The target is an ATP-dependent DNA ligase-like protein from Bacillaceae, possibly a single domain of it. The site spans a helix bearing tyrosines and basic residues, neighboring strands, and loops that mix charged side chains with phenylalanines.

Target sequence: MVTHCQYFEAIKQHELEGIVQKKADSKYQINKRSHDWLKVINYQYEDVYISGLRKDEFGLLLNFDNGRYAGLLEFMSQVNRKEFYKQYRDYIVEENDKFIYLDPKLKAKVKYRNLTKKGLLRIPSFVKWAN

The binder is an antibody Fv, with its heavy chain (HC) and light chain (LC) each numbered sequentially as shown.

Starting design: VH: QVQLQQPGAELVKPGASVKLSCKASGYDIDFFDMHWVKQRPGRGLEWIGRIFPFFDEAAYNEKFKSKATLQVDKPSSTAYMQLSSLTSEDSAVYYCARVSDGFPYAFAYWGQGTTLTVSS VL: QAVVTQESALTTSPGETVTLTCRSSTGDDDSLPMPNWVQEKPDHLFTGLIGGNSNRVPGVPARFSGSLIGDKAALTITGGQTEDEAIYFCALRHEGLWVFGGGTKLTVL

Predicted starting complex, target first:
Amino acid sequence: MVTHCQYFEAIKQHELEGIVQKKADSKYQINKRSHDWLKVINYQYEDVYISGLRKDEFGLLLNFDNGRYAGLLEFMSQVNRKEFYKQYRDYIVEENDKFIYLDPKLKAKVKYRNLTKKGLLRIPSFVKWAN
Amino acid sequence: QVQLQQPGAELVKPGASVKLSCKASGYDIDFFDMHWVKQRPGRGLEWIGRIFPFFDEAAYNEKFKSKATLQVDKPSSTAYMQLSSLTSEDSAVYYCARVSDGFPYAFAYWGQGTTLTVSS
Amino acid sequence: QAVVTQESALTTSPGETVTLTCRSSTGDDDSLPMPNWVQEKPDHLFTGLIGGNSNRVPGVPARFSGSLIGDKAALTITGGQTEDEAIYFCALRHEGLWVFGGGTKLTVL
């Protein structure tokens, strides 16, 4: 839950976590005083399928549920990377010199701040495996 | 905690090859890229390349493709960069570095650097 | 390949705010979403400051902040201190390859 302060709108398409507005018009701690800086992290969440991986750098190709390309996942903890690498071979469909493509069966929840102009997840981060 | 350990110095003759090491600890080296960076006085930093140990695949700055070869010895958790046909232009400090695994995506971990001197 | 340009040197005084900038020759490609800032202090002591444009590495003082201004990445030091005298490098990623700038020498007098 948001720690308090207030109304937060899609302020910028780009992630602005920590742009504190020290913005002087802030200092609002509680609900009746509306002002202070509001330093809010507004994440969106999406369920995606892992449809491939890079070979020369860590990175997982993501698809939305409808099969459309959703972007590249580069933020994932060591524990979850290890789990992925133990099992990805079971899903291999095709491979070239840069990518291994997977049958999109591995489902994950990711978080992101906004979509790119092309409708991709901007800088998605792994949250958890989803079913 | 993540640590990258490099030898402090190497002295080599022109024309030789050298293999610089970077011993990683505090994480499983298999799952993270290792980057190499060159620093000469007045020339800033130059990214040499990276290697992803799981697939033993590397990518290089075009300037360094004929000079550097990146390798990893997984059992010892040690990354290596071999520099060939050494000249005085190769005298520099060389760093290994790793990016963070979560947010933020930053060059968060650096070795202390190996000073390579190429001299007759 | 892309060239990353930084001011060669800047001078500031303790307590003042200074902004360092970083621009890619290609302008507006995917590399801008991943600006990195790294500090070098004497004896080759490198510290990652900022990644992913605006996110401080844990342990980095709050006076350091990163932002995007138009086609530039910016590092702002609010209320600079004498220990902030250092060389600051930015790094941008273009198509999976990294390019460092030449570094900005910050002098604090």

At the start, HC F31, F32, F54 and F55 lie along the target helix that carries Q78, R81, K82, Y85 and Y88. HC F52 sits between that helix and the target's D56–F58 loop, whose acids pair with HC R50. HC F103, HC Y105 and LC M34 gather around target F75. All structures and effects on binding described here come from a computational model, and none is measured.

## Round 1: HC F52D

HC F52D, in CDR-H2, is computed to be strongly unfavorable. The phenylalanine rests against target D56, E57, F58 and Y85, whereas the aspartate variant cannot be placed reliably on the target. Losing the ring probably empties the space between loop and helix, and a carboxylate beside two target acids may add repulsion. The starting design remains the incumbent.

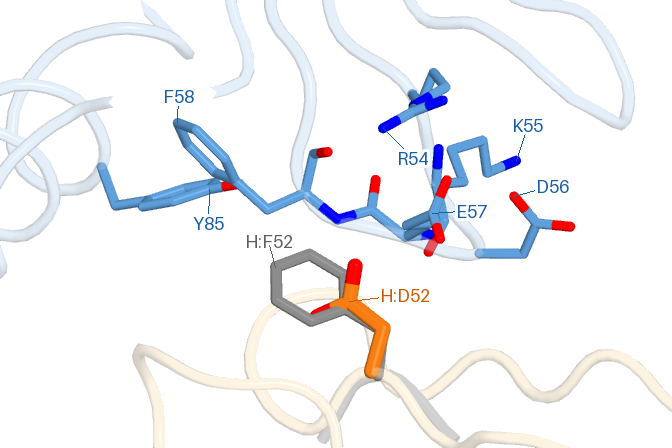
HC F52D is laid onto the earlier pose near target D56, E57, F58 and Y85, with the old side chain gray, the new one orange and target residues blue. These views use one predicted model apiece and draw its polar contacts as dashes; a bond that most other predictions lack is treated as absent in the text.

## Round 2: HC F32E

With HC F32E in CDR-H1, the design is inferior by the score, and the change is dropped. The ring's packing against target Q78 and R81 gives way to a salt bridge with R81. As the binder shifts, HC Y27 reaches target Q78, but HC D101 loses its backbone hydrogen bond to target M76. The new charge pair apparently does not repay these losses.

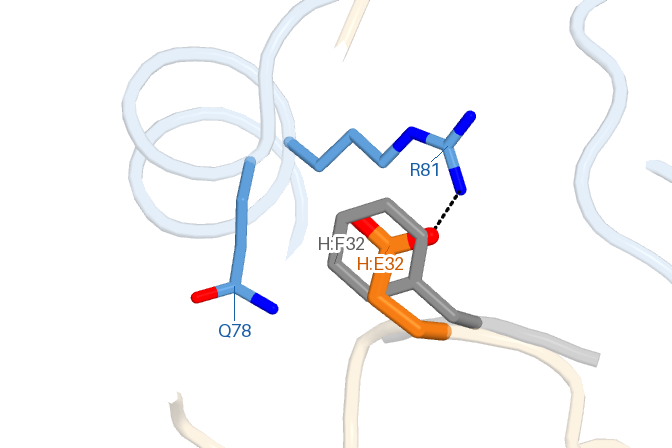
HC F32E is shown with target Q78 and R81.

## Round 3: HC F103N

HC F103N, in CDR-H3, leaves the score essentially unchanged and is not retained. Asparagine lies against target F75 as the ring does, suggesting that an aromatic is dispensable here. In the shifted pose, HC P104 meets target E74 and F75, and HC Y105 hydrogen-bonds to target E74. These gains may be offset by the loss of HC F31 packing against target R81 and of the bond between HC D101 and target M76.

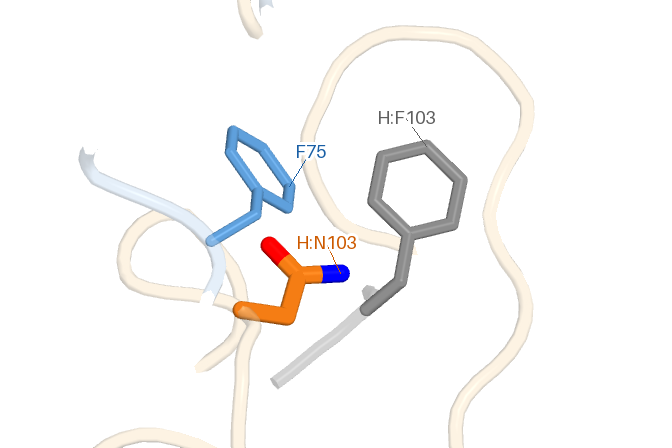
HC F103N appears beside target F75, with the old binder laid onto the new pose.

## Round 4: HC F52I

The HC F52I variant is far inferior by the score, so the incumbent stands. No dependable binding geometry emerges. Isoleucine is hydrophobic, but its shorter, branched shape presumably cannot replace a flat ring spanning the target's D56–F58 loop and Y85.

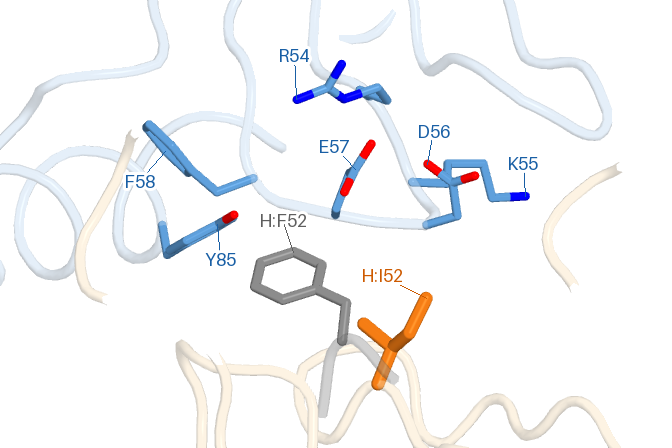
HC F52I is shown with target R54 through F58 and Y85.

## Round 5: HC F103Q

HC F103Q is computed to be favorable, and this design becomes the incumbent. Glutamine only grazes target F75, where phenylalanine makes fuller contact, and the pose adjusts so that HC Y105 hydrogen-bonds to target E74. The asparagine variant gains that bond too, so it cannot be the whole explanation. The difference may be that glutamine also preserves the contacts of HC F31 with target R81 and HC D101 with target M76.

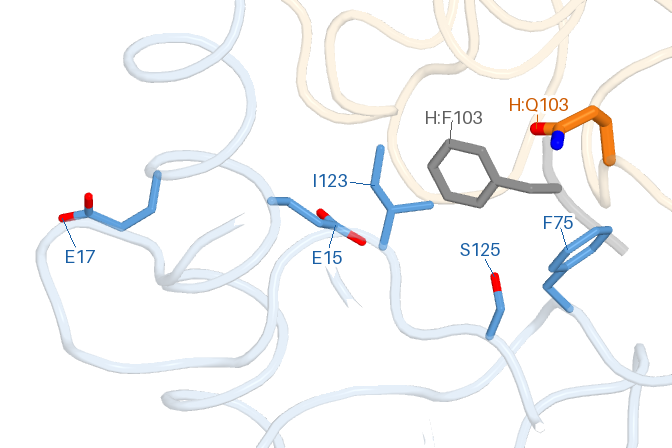
HC F103Q is shown among target E15, E17, F75, I123 and S125.

## Round 6: HC F52L

Against the new incumbent, HC F52L is computed to be very unfavorable and is discarded. Leucine keeps contact with target D56 and E57 but loses the aromatic partners F58 and Y85. The binder also moves, breaking the hydrogen bond from HC Y105 to target E74 and separating LC M34 from target I123. Hydrophobicity alone again seems insufficient.

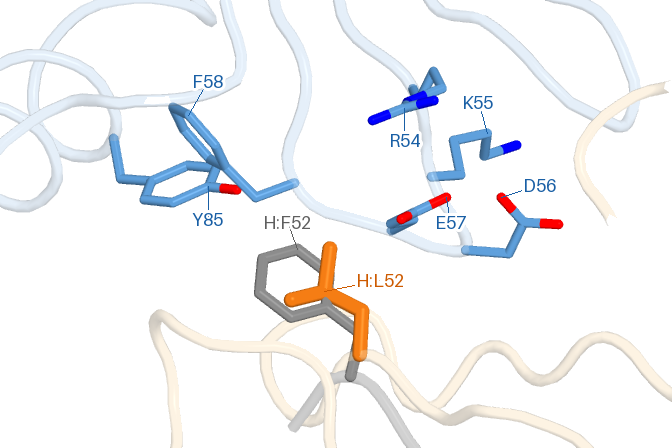
HC F52L is drawn with target R54 through F58 and Y85.

## Round 7: HC F31S

HC F31S, in CDR-H1, makes the design much inferior by the score and is not kept. The phenylalanine lies across target R81, K82 and Y85, and its backbone hydrogen-bonds to R81. With serine, the binder's placement is uncertain. Since serine could in principle make the same backbone bond, the likely loss is the ring's broad cover of the helix.

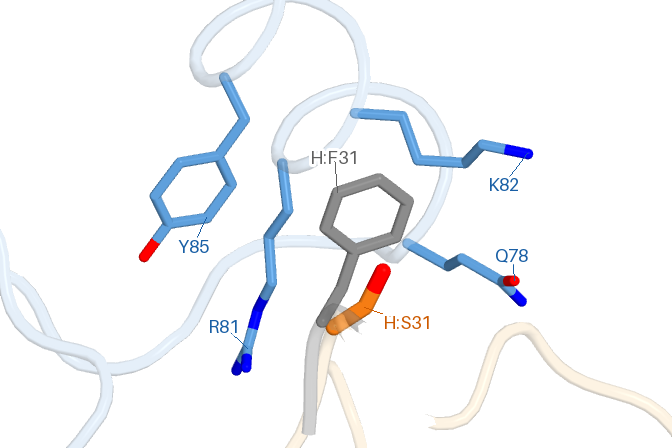
HC F31S is shown with target Q78, R81, K82 and Y85.

## Round 8: LC R93I

The computed effect of LC R93I, in CDR-L3, is strongly unfavorable, and arginine stays. In the incumbent it forms a salt bridge with target E57, despite lying near the like-charged target R54. Isoleucine finds no lasting contact. After the pose shifts, HC Q103 engages target F75 and S125, while HC Y105 loses its hold on target E74. A positive charge near the target's acids appears to be worth more than any repulsion it brings.

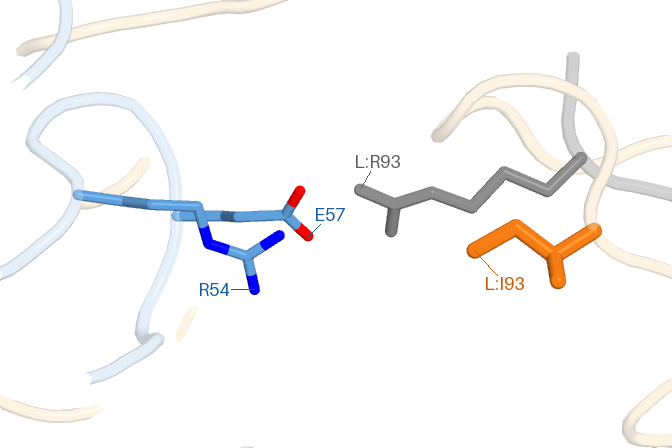
LC R93I is shown with target R54 and E57.

## Round 9: LC S31D

LC S31D, in CDR-L1, is superior by the score and joins HC F103Q in the incumbent. Serine has no consistent partner, whereas aspartate forms a salt bridge with target R122 in an adjusted pose. The gain plausibly comes from giving an idle position a charge that complements a nearby basic residue.

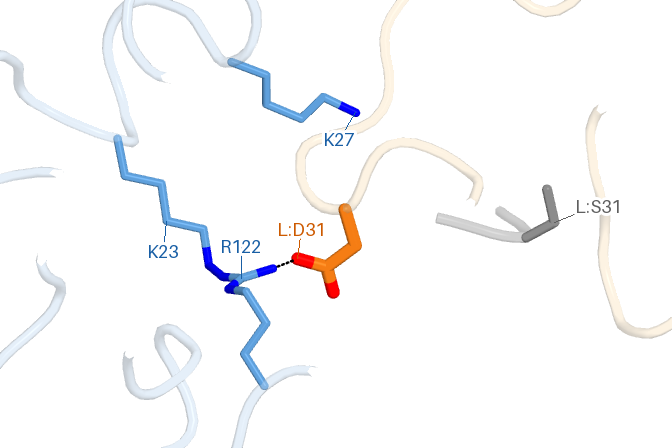
LC S31D appears with target K23, K27 and R122, with the old binder laid onto the new pose.

## Round 10: HC E57K

HC E57K, in CDR-H2, is computed to be about neutral and is not adopted. Both side chains lie against target K55 and D56. Lysine adds a hydrogen bond to the backbone of target D97, while HC P104 slips away from target F75. With one basic and one acidic neighbor, this position may have little preference for either charge.

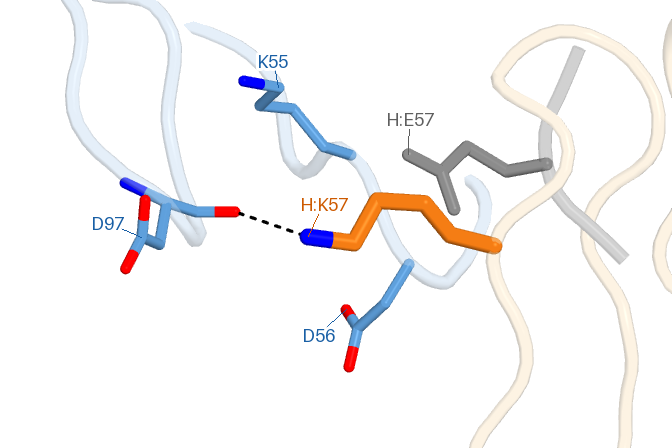
HC E57K is shown with target K55, D56 and D97.

## Round 11: HC F52E

By the score, HC F52E is far inferior, and the incumbent is unchanged. Glutamate lies along target K55, D56 and E57 but gives up F58 and Y85. Repulsion from the loop's acids may contribute. However, uncharged isoleucine and leucine also fare badly, so the missing aromatic ring is the likeliest cause common to all four replacements.

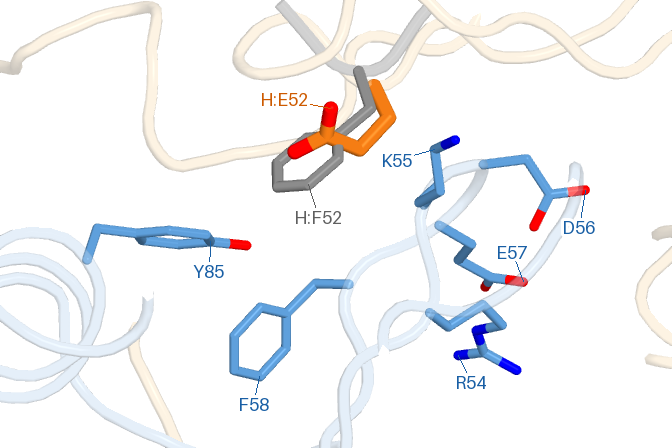
HC F52E is shown beside target R54 through F58 and Y85.

## Round 12: HC F54Y and LC L32D

Together, HC F54Y in CDR-H2 and LC L32D in CDR-L1 are computed to be favorable, and both enter the incumbent. Tyrosine keeps the ring's contacts with target Y85 and Y88 while adding a hydroxyl. LC D32 just brushes target I123, where leucine has no stable contact.

The pose shifts, bringing in hydrogen bonds from LC S54 to target R113 and from LC N55 to target Y43. In exchange, HC F55 leaves target Y88, HC Y105 leaves target F75, and LC R93 loses its salt bridge with target E57. The new CDR-L2 bonds may explain the gain, but neither change is tested alone, so neither can be given the credit.

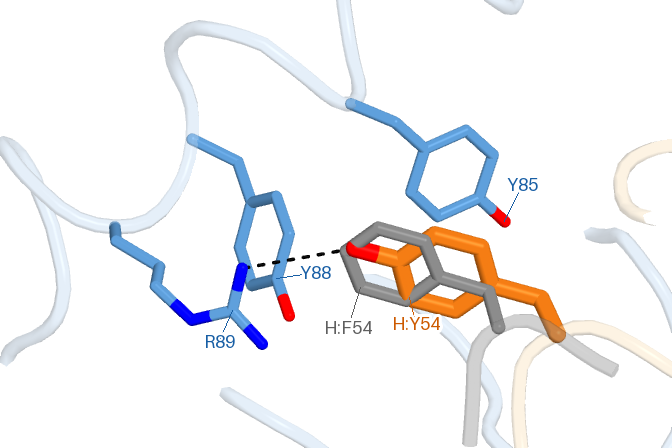
HC F54Y is shown with target Y85, Y88 and R89.

## Round 13: HC E57K

Applied to the updated incumbent, HC E57K again comes out roughly level by the score and is set aside. Lysine contacts target K55 and D56 just as glutamate does, this time without the bond to target D97. Tolerance in two backgrounds supports the inference that the sign of this charge matters little.

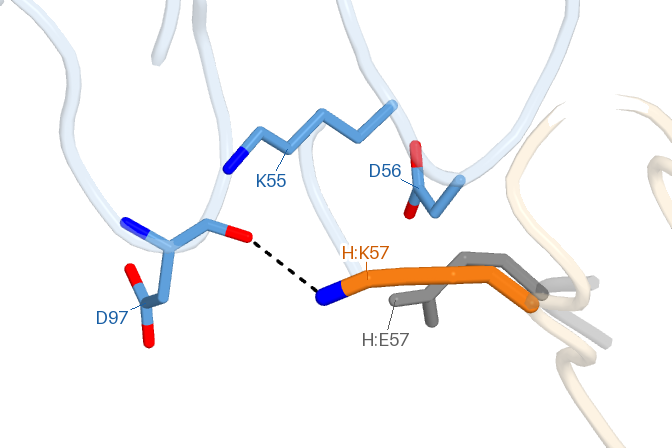
HC E57K is drawn alongside target K55, D56 and D97.

## Round 14: HC G102L

HC G102L, in CDR-H3, makes no clear difference to the score, so glycine remains. Glycine skims target F75, M76, S77 and S125, while leucine settles against M76 and S77. The accompanying shift removes the CDR-L2 hydrogen bonds to target R113 and Y43, which may cancel the benefit of closer packing.

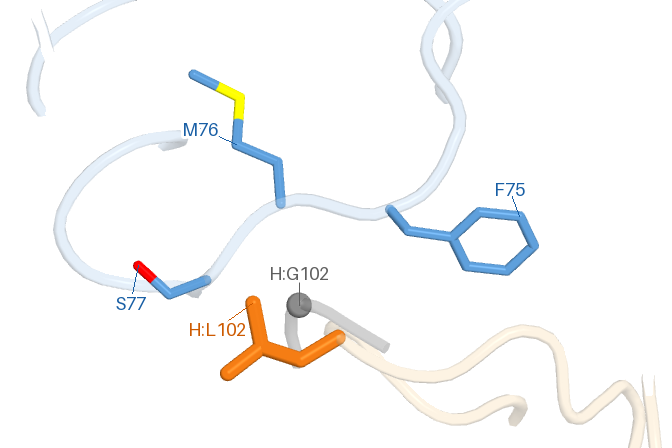
HC G102L is shown with target F75, M76 and S77.

## The resulting design

The best design is that of round 12, carrying HC F54Y, HC F103Q, LC S31D and LC L32D. It is far superior to the start by the score, and its interface is predicted with confidence.

Final design: VH: QVQLQQPGAELVKPGASVKLSCKASGYDIDFFDMHWVKQRPGRGLEWIGRIFPYFDEAAYNEKFKSKATLQVDKPSSTAYMQLSSLTSEDSAVYYCARVSDGQPYAFAYWGQGTTLTVSS VL: QAVVTQESALTTSPGETVTLTCRSSTGDDDDDPMPNWVQEKPDHLFTGLIGGNSNRVPGVPARFSGSLIGDKAALTITGGQTEDEAIYFCALRHEGLWVFGGGTKLTVL

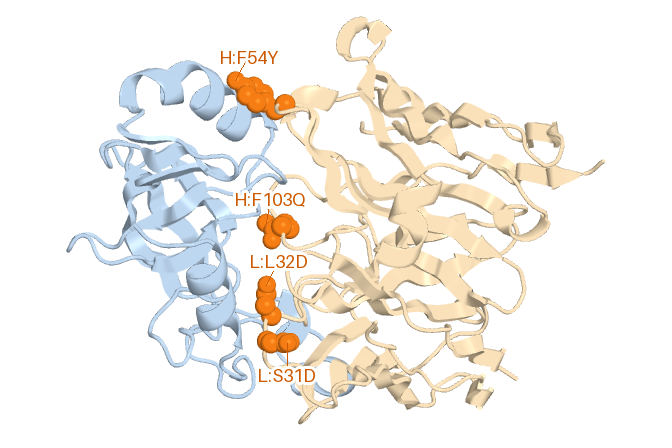
The whole final complex is shown with the target pale blue, the binder pale orange and the side chains that differ from the start as orange spheres.

## What the predictions favor

The predictions favor aromatic rings against the target helix, above all HC F52, which links target Y85 to the D56–F58 loop, and HC F31, which covers target R81, K82 and Y85. HC position 32 prefers phenylalanine to glutamate, and HC position 54 accommodates phenylalanine or tyrosine. Arginines meet the target's acids, with HC R50 pairing with target E57 and LC R93 with target E74 in the final model, though only LC R93 is tested by a change.

Around this core, glutamine is favored at HC position 103 and aspartate at LC position 31, although neither is among the final model's main contacts. Lysine at HC position 57 and leucine at HC position 102 are tolerated without benefit. For predicted binding, the changes to avoid are aliphatic or acidic residues in place of HC F52, small polar or acidic ones in place of HC F31 and F32 respectively, and a hydrophobic one in place of LC R93.